Varying an antibody against a DUF4248 protein

The target is a DUF4248 domain-containing protein from Cyclobacteriaceae. Its binding site spans helices and loops, mixing hydrophobic side chains with positively charged ones.

Target sequence: MAKRERSVIYAKDIMKITGRSKTYAYGLLKKIKAFFSKDNHQLVTIDEYARFHGIPVEKVMEYL

Starting antibody Fv: VH: QVQLVQSGAEVKKPGASVKVSCKASGYTFDDYNINWVRQAPGQGLEWMGEINPQFDASYYDEKFQGRVTMTRDTSISTAYMELSRLRSDDTAVYYCARSDFGSGFSLPYWGQGTTVTVSS VL: DIQMTQSPSFLSASVGDRVTITCRASQSISNFLAWYQQKPEKAPKRLIYKASSLQSGVPSRFSGSGSGTEFTLTISSLQPEDFATYYCQQLYNYPHTFGQGTKLEIK

Structure prediction before any mutation:
Amino acid sequence: MAKRERSVIYAKDIMKITGRSKTYAYGLLKKIKAFFSKDNHQLVTIDEYARFHGIPVEKVMEYL
Amino acid sequence: QVQLVQSGAEVKKPGASVKVSCKASGYTFDDYNINWVRQAPGQGLEWMGEINPQFDASYYDEKFQGRVTMTRDTSISTAYMELSRLRSDDTAVYYCARSDFGSGFSLPYWGQGTTVTVSS
Amino acid sequence: DIQMTQSPSFLSASVGDRVTITCRASQSISNFLAWYQQKPEKAPKRLIYKASSLQSGVPSRFSGSGSGTEFTLTISSLQPEDFATYYCQQLYNYPHTFGQGTKLEIK
């Protein structure tokens, strides 16, 4: 039996983590993509989210 | 308008601790990291560390590891930096500064600085 | 740790001169570099972020260029109010180190 290991963070995850609006979450994803020189269609990884916020990946995983 | 207001000057003896506060206003405190930067008299800027106030997570420069603690109180939008076991070469102006957004971003907003003098 | 070395450490120039300050990183930092101006007894002020983006409200005579390991701050026509110390900062990896500074004096 395999446990899905998350590698991507979506707007709904950001809403859950922060308690903020959908508009906030999409805005944040845009900023993270710009920071890492990504196109709009590219996904944001949990590692990228953690680096952007200056926090350990393990801390982010606690919320997911 | 973003504003960072720091606590007043401190005079300390070697071996003591100092805790500097940085009260933020004009933005959502949890959304941006607070950095601490110091400057000894006649010297350059020295990055000490940063705190993510949402996660209460910090990174410190290794040279301060074990002597520095960065904390915050989100209910009053205030960050704190505490430096223990003070030495005379810790005499400096201590600045708080807010990042653009998250970590890895540069520092558009700075507090006025807090002078800490360590002398016997 | 990524070391940031500025050159020159000290610079004297005349009003109207073109001034260039260089910052070199000990390893590639992509474009994760900022420039700050600090006047005596004042907090630093950000001039440039992401190597080349000009901070709003900063005069257009200031510009930044470079990527990887070598970066420049240029003042195209020096003004009397540009007397200050200038710092670069890398933001690629922790710790987010500053250069040692360049003190600019106006003749």

All structures and binding outcomes here are computed, and none is measured. Numbering runs sequentially along each chain. Antibody residues are labelled heavy or light, and unlabelled residues belong to the target. Each candidate is built from, and compared with, the best design so far: the incumbent.

Q: Heavy A57, in CDR-H2, rests against target I55. What does heavy A57Y do?

A: It gives a large predicted gain and becomes the incumbent. The tyrosine reaches both I55 and P56, and covering more of this hydrophobic loop probably outweighs a lost hydrogen bond between the light L91 backbone and R51.

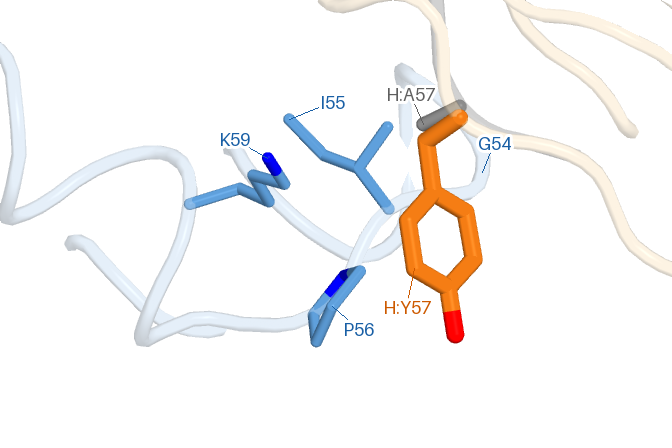
Heavy A57Y beside target I55 and P56, with the old side chain gray, the new one orange and target residues blue. Here and below, any dashes link polar atoms that lie close in one sampled model; the discussion ignores those that don't recur across predictions.

Q: Heavy D31 forms a salt bridge with R20 and a hydrogen bond with Y24, light F32 touches F35, and the light Y92 backbone bonds to R51. How do heavy D31N, light F32Y and light Y92V fare together?

A: This candidate is predicted to bind far worse. No reliable pose emerges, so removing the negative charge beside R20 is only a suspected cause.

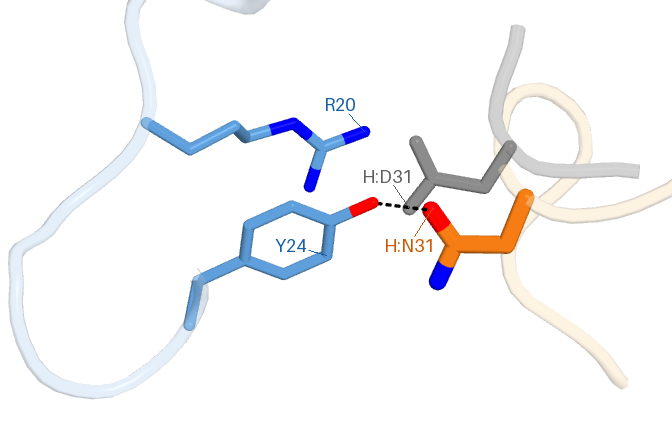
Heavy D31N with target R20 and Y24.

Q: Heavy F55 nestles among I17, I55, K59 and Y63, heavy Y59 has no consistent contact, and heavy G104 grazes F35. What about heavy F55I, Y59F and G104P?

A: A large predicted loss follows, with no dependable structure. Losing the ring at heavy 55 or stiffening CDR-H3 with proline could each contribute.

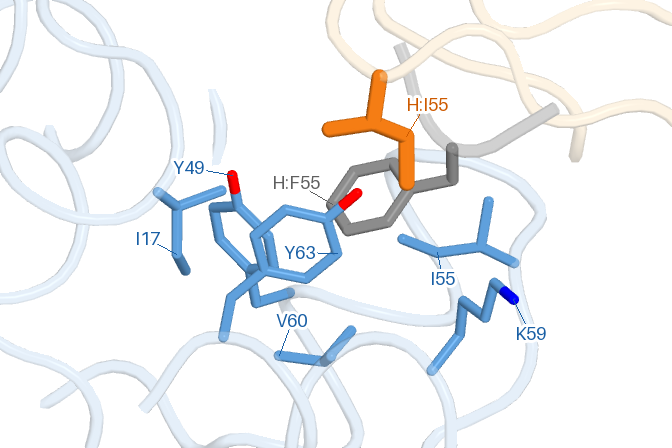
Heavy F55I with target I17, I55, K59 and Y63.

Q: Heavy F55Y adds a hydroxyl to the ring in that same patch. What follows?

A: It is predicted to bind worse, although tyrosine keeps those neighbors, touches H53 and hydrogen-bonds to Y49. The new bond may not repay the cost of burying a polar group.

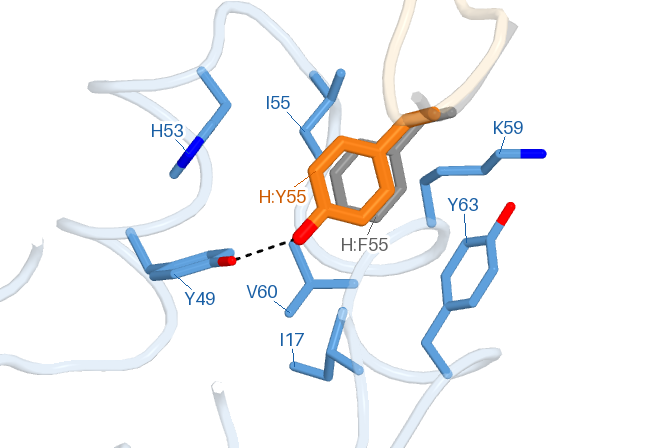
Heavy F55Y with target I17, Y49, H53, I55 and Y63.

Q: Heavy Y57 covers I55 and P56, heavy Y59 lacks a steady partner, and heavy G102 brushes F52. What do heavy Y57R, Y59W and G102T bring?

A: They bring a large predicted loss and an uncertain pose. Arginine may suit the hydrophobic loop poorly, but its effect cannot be separated from the others.

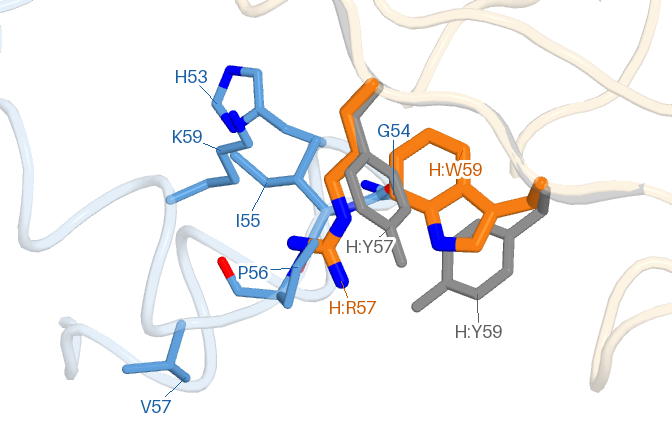
Heavy Y57R and Y59W, overlaid on the incumbent's pose, near target G54, I55 and P56.

Q: Heavy N33, in CDR-H1, hydrogen-bonds to the H53 backbone. How does heavy N33T compare?

A: Predicted binding is worse. Threonine only grazes H53, probably because its hydroxyl cannot reach as far as the amide.

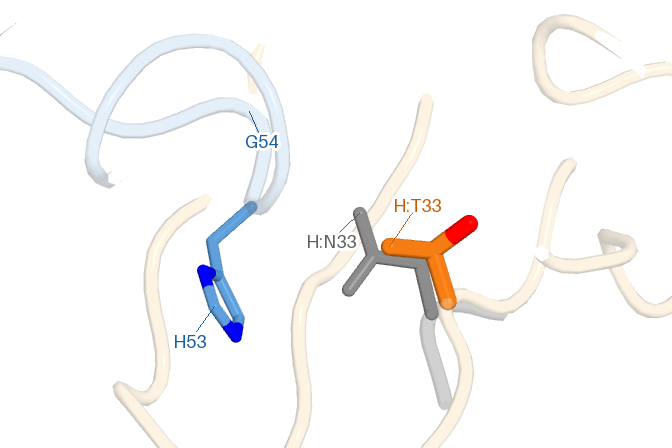
Heavy N33T with target H53 and G54.

Q: Heavy S103, in CDR-H3, hydrogen-bonds to the backbones of R51 and F52. What happens with heavy S103Y?

A: The result is a predicted loss. Tyrosine keeps the backbone bond with F52 and lies against F35, R51 and F52, but drops the bond to R51. A small polar side chain seems more useful here than extra packing.

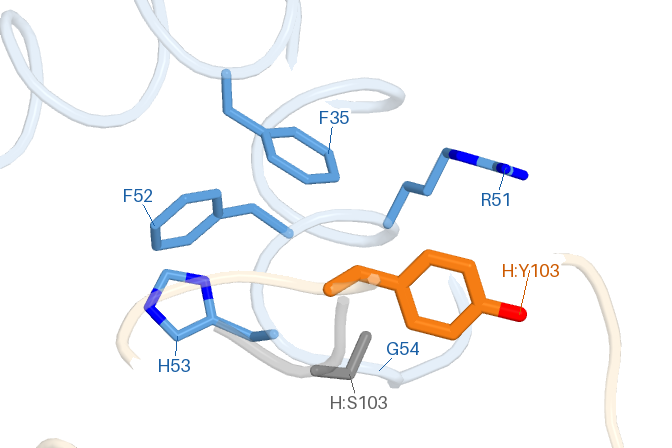
Heavy S103Y with target F35, R51 and F52.

Q: Heavy F55 occupies its largely hydrophobic patch, heavy G104 skims F35, and heavy F105 contacts F35 and F52. What comes of heavy F55W, G104Y and F105Y?

A: The trio is predicted to bind worse. Heavy W55 adds V60, heavy Y104 meets F35 and R51, and heavy Y105 bonds to the F35 backbone while leaving F52. These contacts do not readily explain the loss.

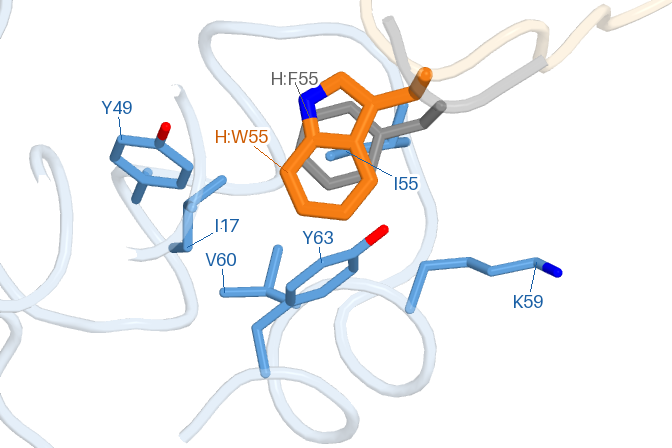
Heavy F55W with target I17, I55, V60 and Y63.

Q: Heavy N52 bonds to the H53 backbone and touches I55, heavy Q54 brushes I17, T18, Y49 and Y63, and heavy S103 bonds to R51 and F52. How about heavy N52Y, Q54H and S103T?

A: The predicted loss is large, and the antibody cannot be placed reliably. Bulkier side chains may disrupt the close approach to the target backbone.

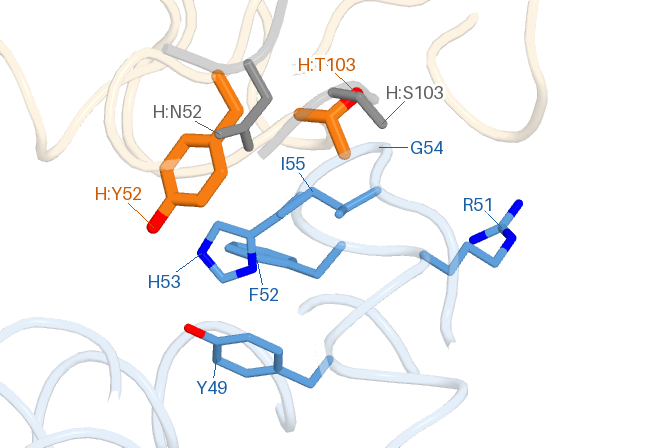
Heavy S103T and N52Y with target R51, F52, H53 and I55.

Q: Heavy F101 leans on K31 and F52. What does heavy F101Y change?

A: Predicted binding is about the same, so the incumbent stays. Tyrosine keeps both contacts, suggesting that its hydroxyl is tolerated but adds little.

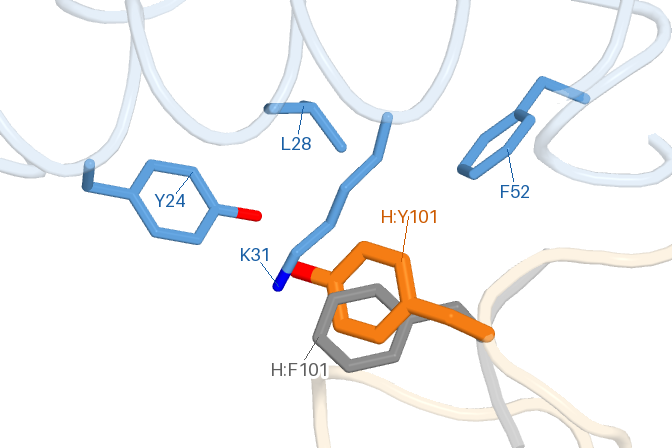
Heavy F101Y with target K31 and F52.

Q: Heavy Y57 spans I55 and P56. Where does heavy Y57V land?

A: It is predicted to bind worse. Valine touches I55 and K59 but, like the original alanine, misses P56, which suggests that reaching the proline matters.

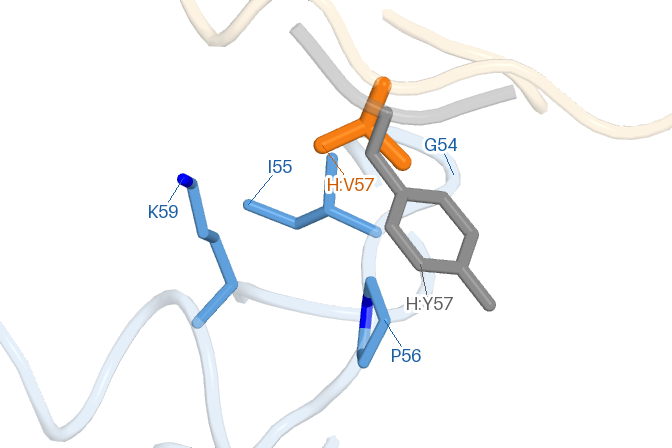
Heavy Y57V with target I55, P56 and K59.

Q: Heavy N33 bonds to the H53 backbone, heavy Y59 has no stable contact, and heavy F101 meets K31 and F52. What do heavy N33K, Y59N and F101L do?

A: They yield a predicted gain, and all three enter the incumbent. Heavy K33 bonds to the F52 backbone and lies along H53, heavy N59 bonds to the G54 backbone, and heavy L101 keeps both contacts, while heavy N52 loses touch with I55. Gripping more target backbone may help, though no single mutation can claim the credit.

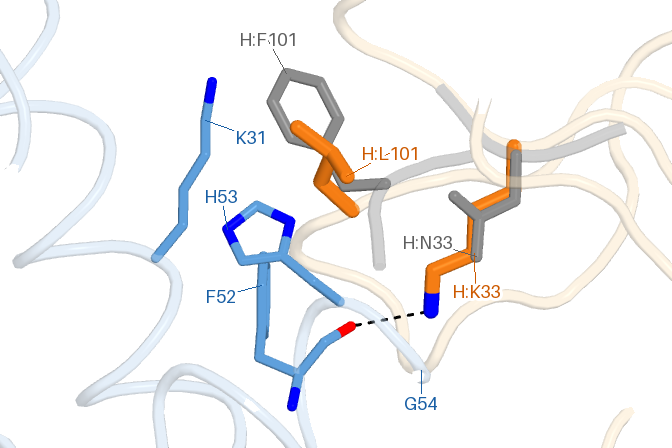
Heavy N33K and F101L with target K31, F52 and H53.

Q: Heavy F105 sits against F35 and F52. What does heavy F105Y do alone?

A: The prediction hardly moves, and the mutation is not kept. Tyrosine retains only F35, so the F52 contact from this position appears dispensable.

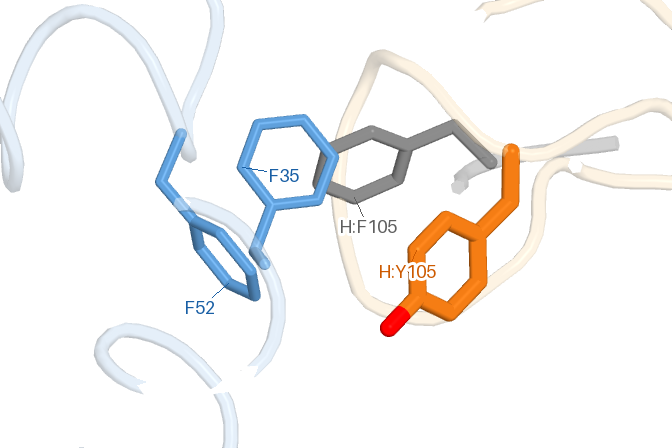
Heavy F105Y with target F35 and F52.

Q: Heavy K33 and heavy N59 bond to the F52 and G54 backbones, and heavy F105 touches F35 and F52. How do heavy K33F, N59K and F105L fare?

A: They are predicted to bind far worse. Heavy F33 still touches H53 and heavy L105 touches F35, but heavy K59 only skims G54, and light Y94 loses its G54 contact. The two missing backbone bonds are a plausible cause.

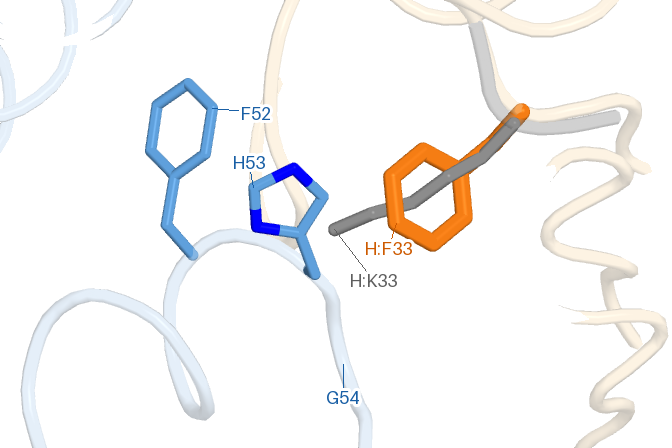
Heavy K33F with target F52, H53 and G54.

Q: Heavy F105G removes the side chain lying against F35 and F52. What is the effect?

A: This candidate is predicted to bind better and becomes the incumbent. Glycine scarcely meets F35, but hydrogen bonds appear elsewhere: heavy N52 to H53, the heavy G102 backbone to the F35 backbone, and light K50 to the A34 backbone. Less bulk or more flexibility may let the surrounding loops settle closer.

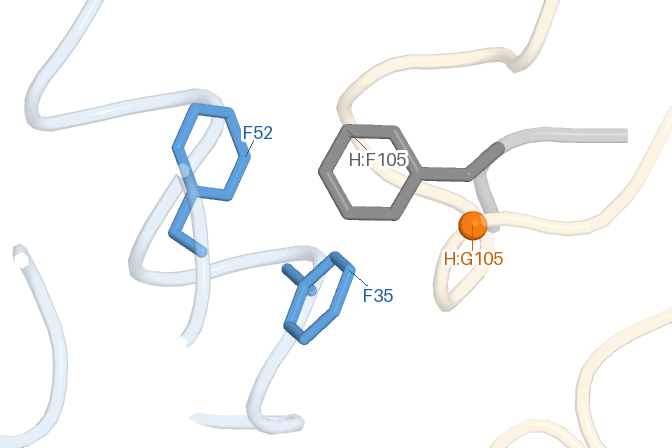
Heavy F105G with target F35 and F52.

Q: Heavy D31 pairs its charge with R20. What about heavy D31W?

A: It produces a predicted loss. Tryptophan lies against R20 and Y24, which apparently does not make up for the salt bridge.

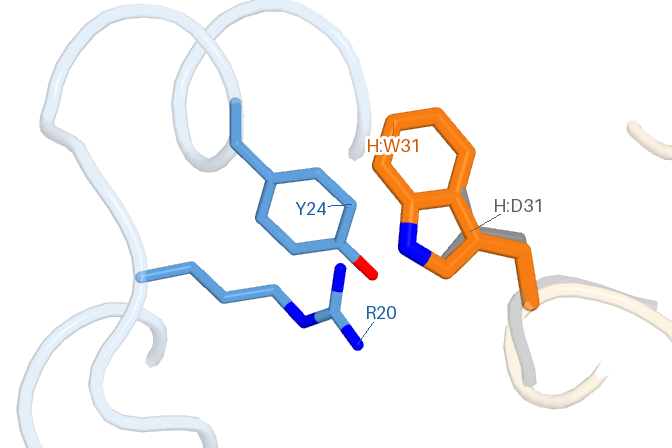
Heavy D31W with target R20 and Y24.

Q: Heavy N52 bonds to H53, heavy L101 touches K31 and F52, and light K50 bonds to S37 and the A34 and F35 backbones. What follows from heavy N52L, heavy L101Q and light K50Y?

A: Predicted binding is far worse, and the pose shifts. Heavy L52 merely touches H53, heavy Q101 bonds to K31 and touches F52, and light Y50 finds no steady partner. Heavy K33 moves its bond from F52 to H53, and heavy G102 loses its bond to F35. The broken polar network probably outweighs new packing on T18 and Y24.

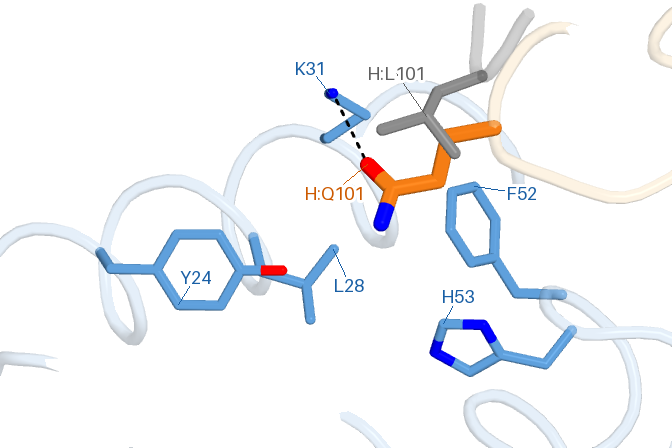
Heavy L101Q near target K31 and F52, with the incumbent overlaid on the candidate's pose.

Q: Heavy L101 contacts K31 and F52, while in CDR-L3 light Y92 touches and bonds to R51, and light Y94 rests on G54. What do heavy L101Y, light Y92N and light Y94Q do?

A: Together they give a predicted loss. Heavy Y101 keeps only F52, light N92 just brushes R51, and light Q94 has no lasting contact. Light F32 picks up R51, but the heavy G102 bond to F35 disappears. Thinner light-chain packing may be partly responsible.

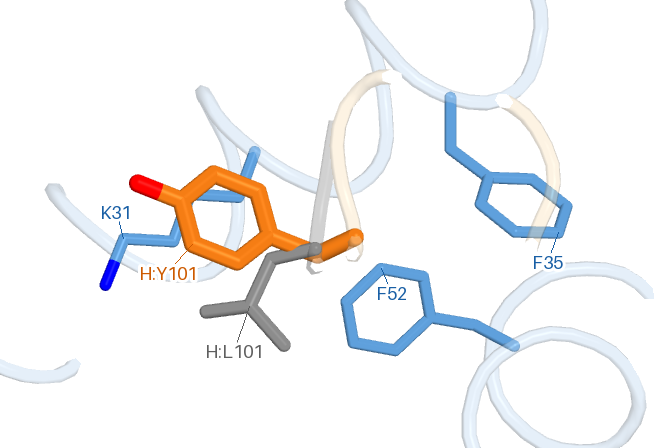
Heavy L101Y with target K31, F35 and F52.

The best design overall carries heavy N33K, A57Y, Y59N, F101L and F105G. It is predicted to bind far better than the start, with a confidently modelled interface.

Final sequence: VH: QVQLVQSGAEVKKPGASVKVSCKASGYTFDDYKINWVRQAPGQGLEWMGEINPQFDYSNYDEKFQGRVTMTRDTSISTAYMELSRLRSDDTAVYYCARSDLGSGGSLPYWGQGTTVTVSS VL: DIQMTQSPSFLSASVGDRVTITCRASQSISNFLAWYQQKPEKAPKRLIYKASSLQSGVPSRFSGSGSGTEFTLTISSLQPEDFATYYCQQLYNYPHTFGQGTKLEIK

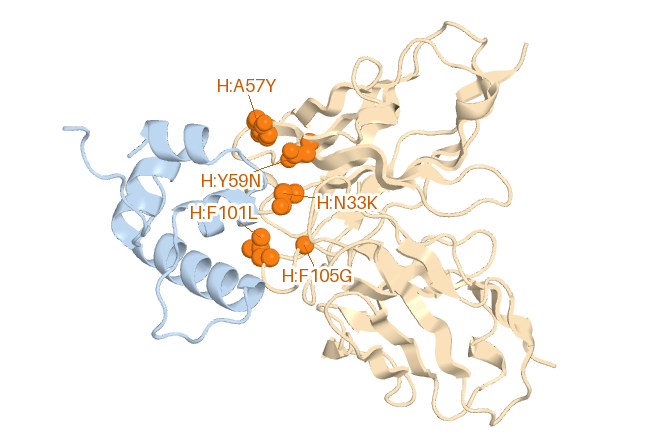
The final complex, with the target pale blue, the antibody pale orange and side chains that differ from the start as orange spheres.

The predictions favor hydrophobic cover in a few specific places: phenylalanine at heavy 55 against I17, I55 and Y63, tyrosine at heavy 57 reaching P56, and leucine or an aromatic ring at heavy 101 beside F52. Light F32, light Y92 and light Y94 add aromatic contacts, though none is varied alone.

Elsewhere they favor polar partners, especially for the target's backbone. Heavy K33, heavy N52 and heavy N59 hold the stretch from F52 to G54, light K50 and heavy G102 engage the region around F35, and heavy D31 offers R20 a negative charge. Small residues do best at two CDR-H3 positions, serine at heavy 103 and glycine at heavy 105. The predictions argue against adding a hydroxyl at heavy 55, shrinking heavy 57, or trading hydrogen bonds and the salt bridge for bulk.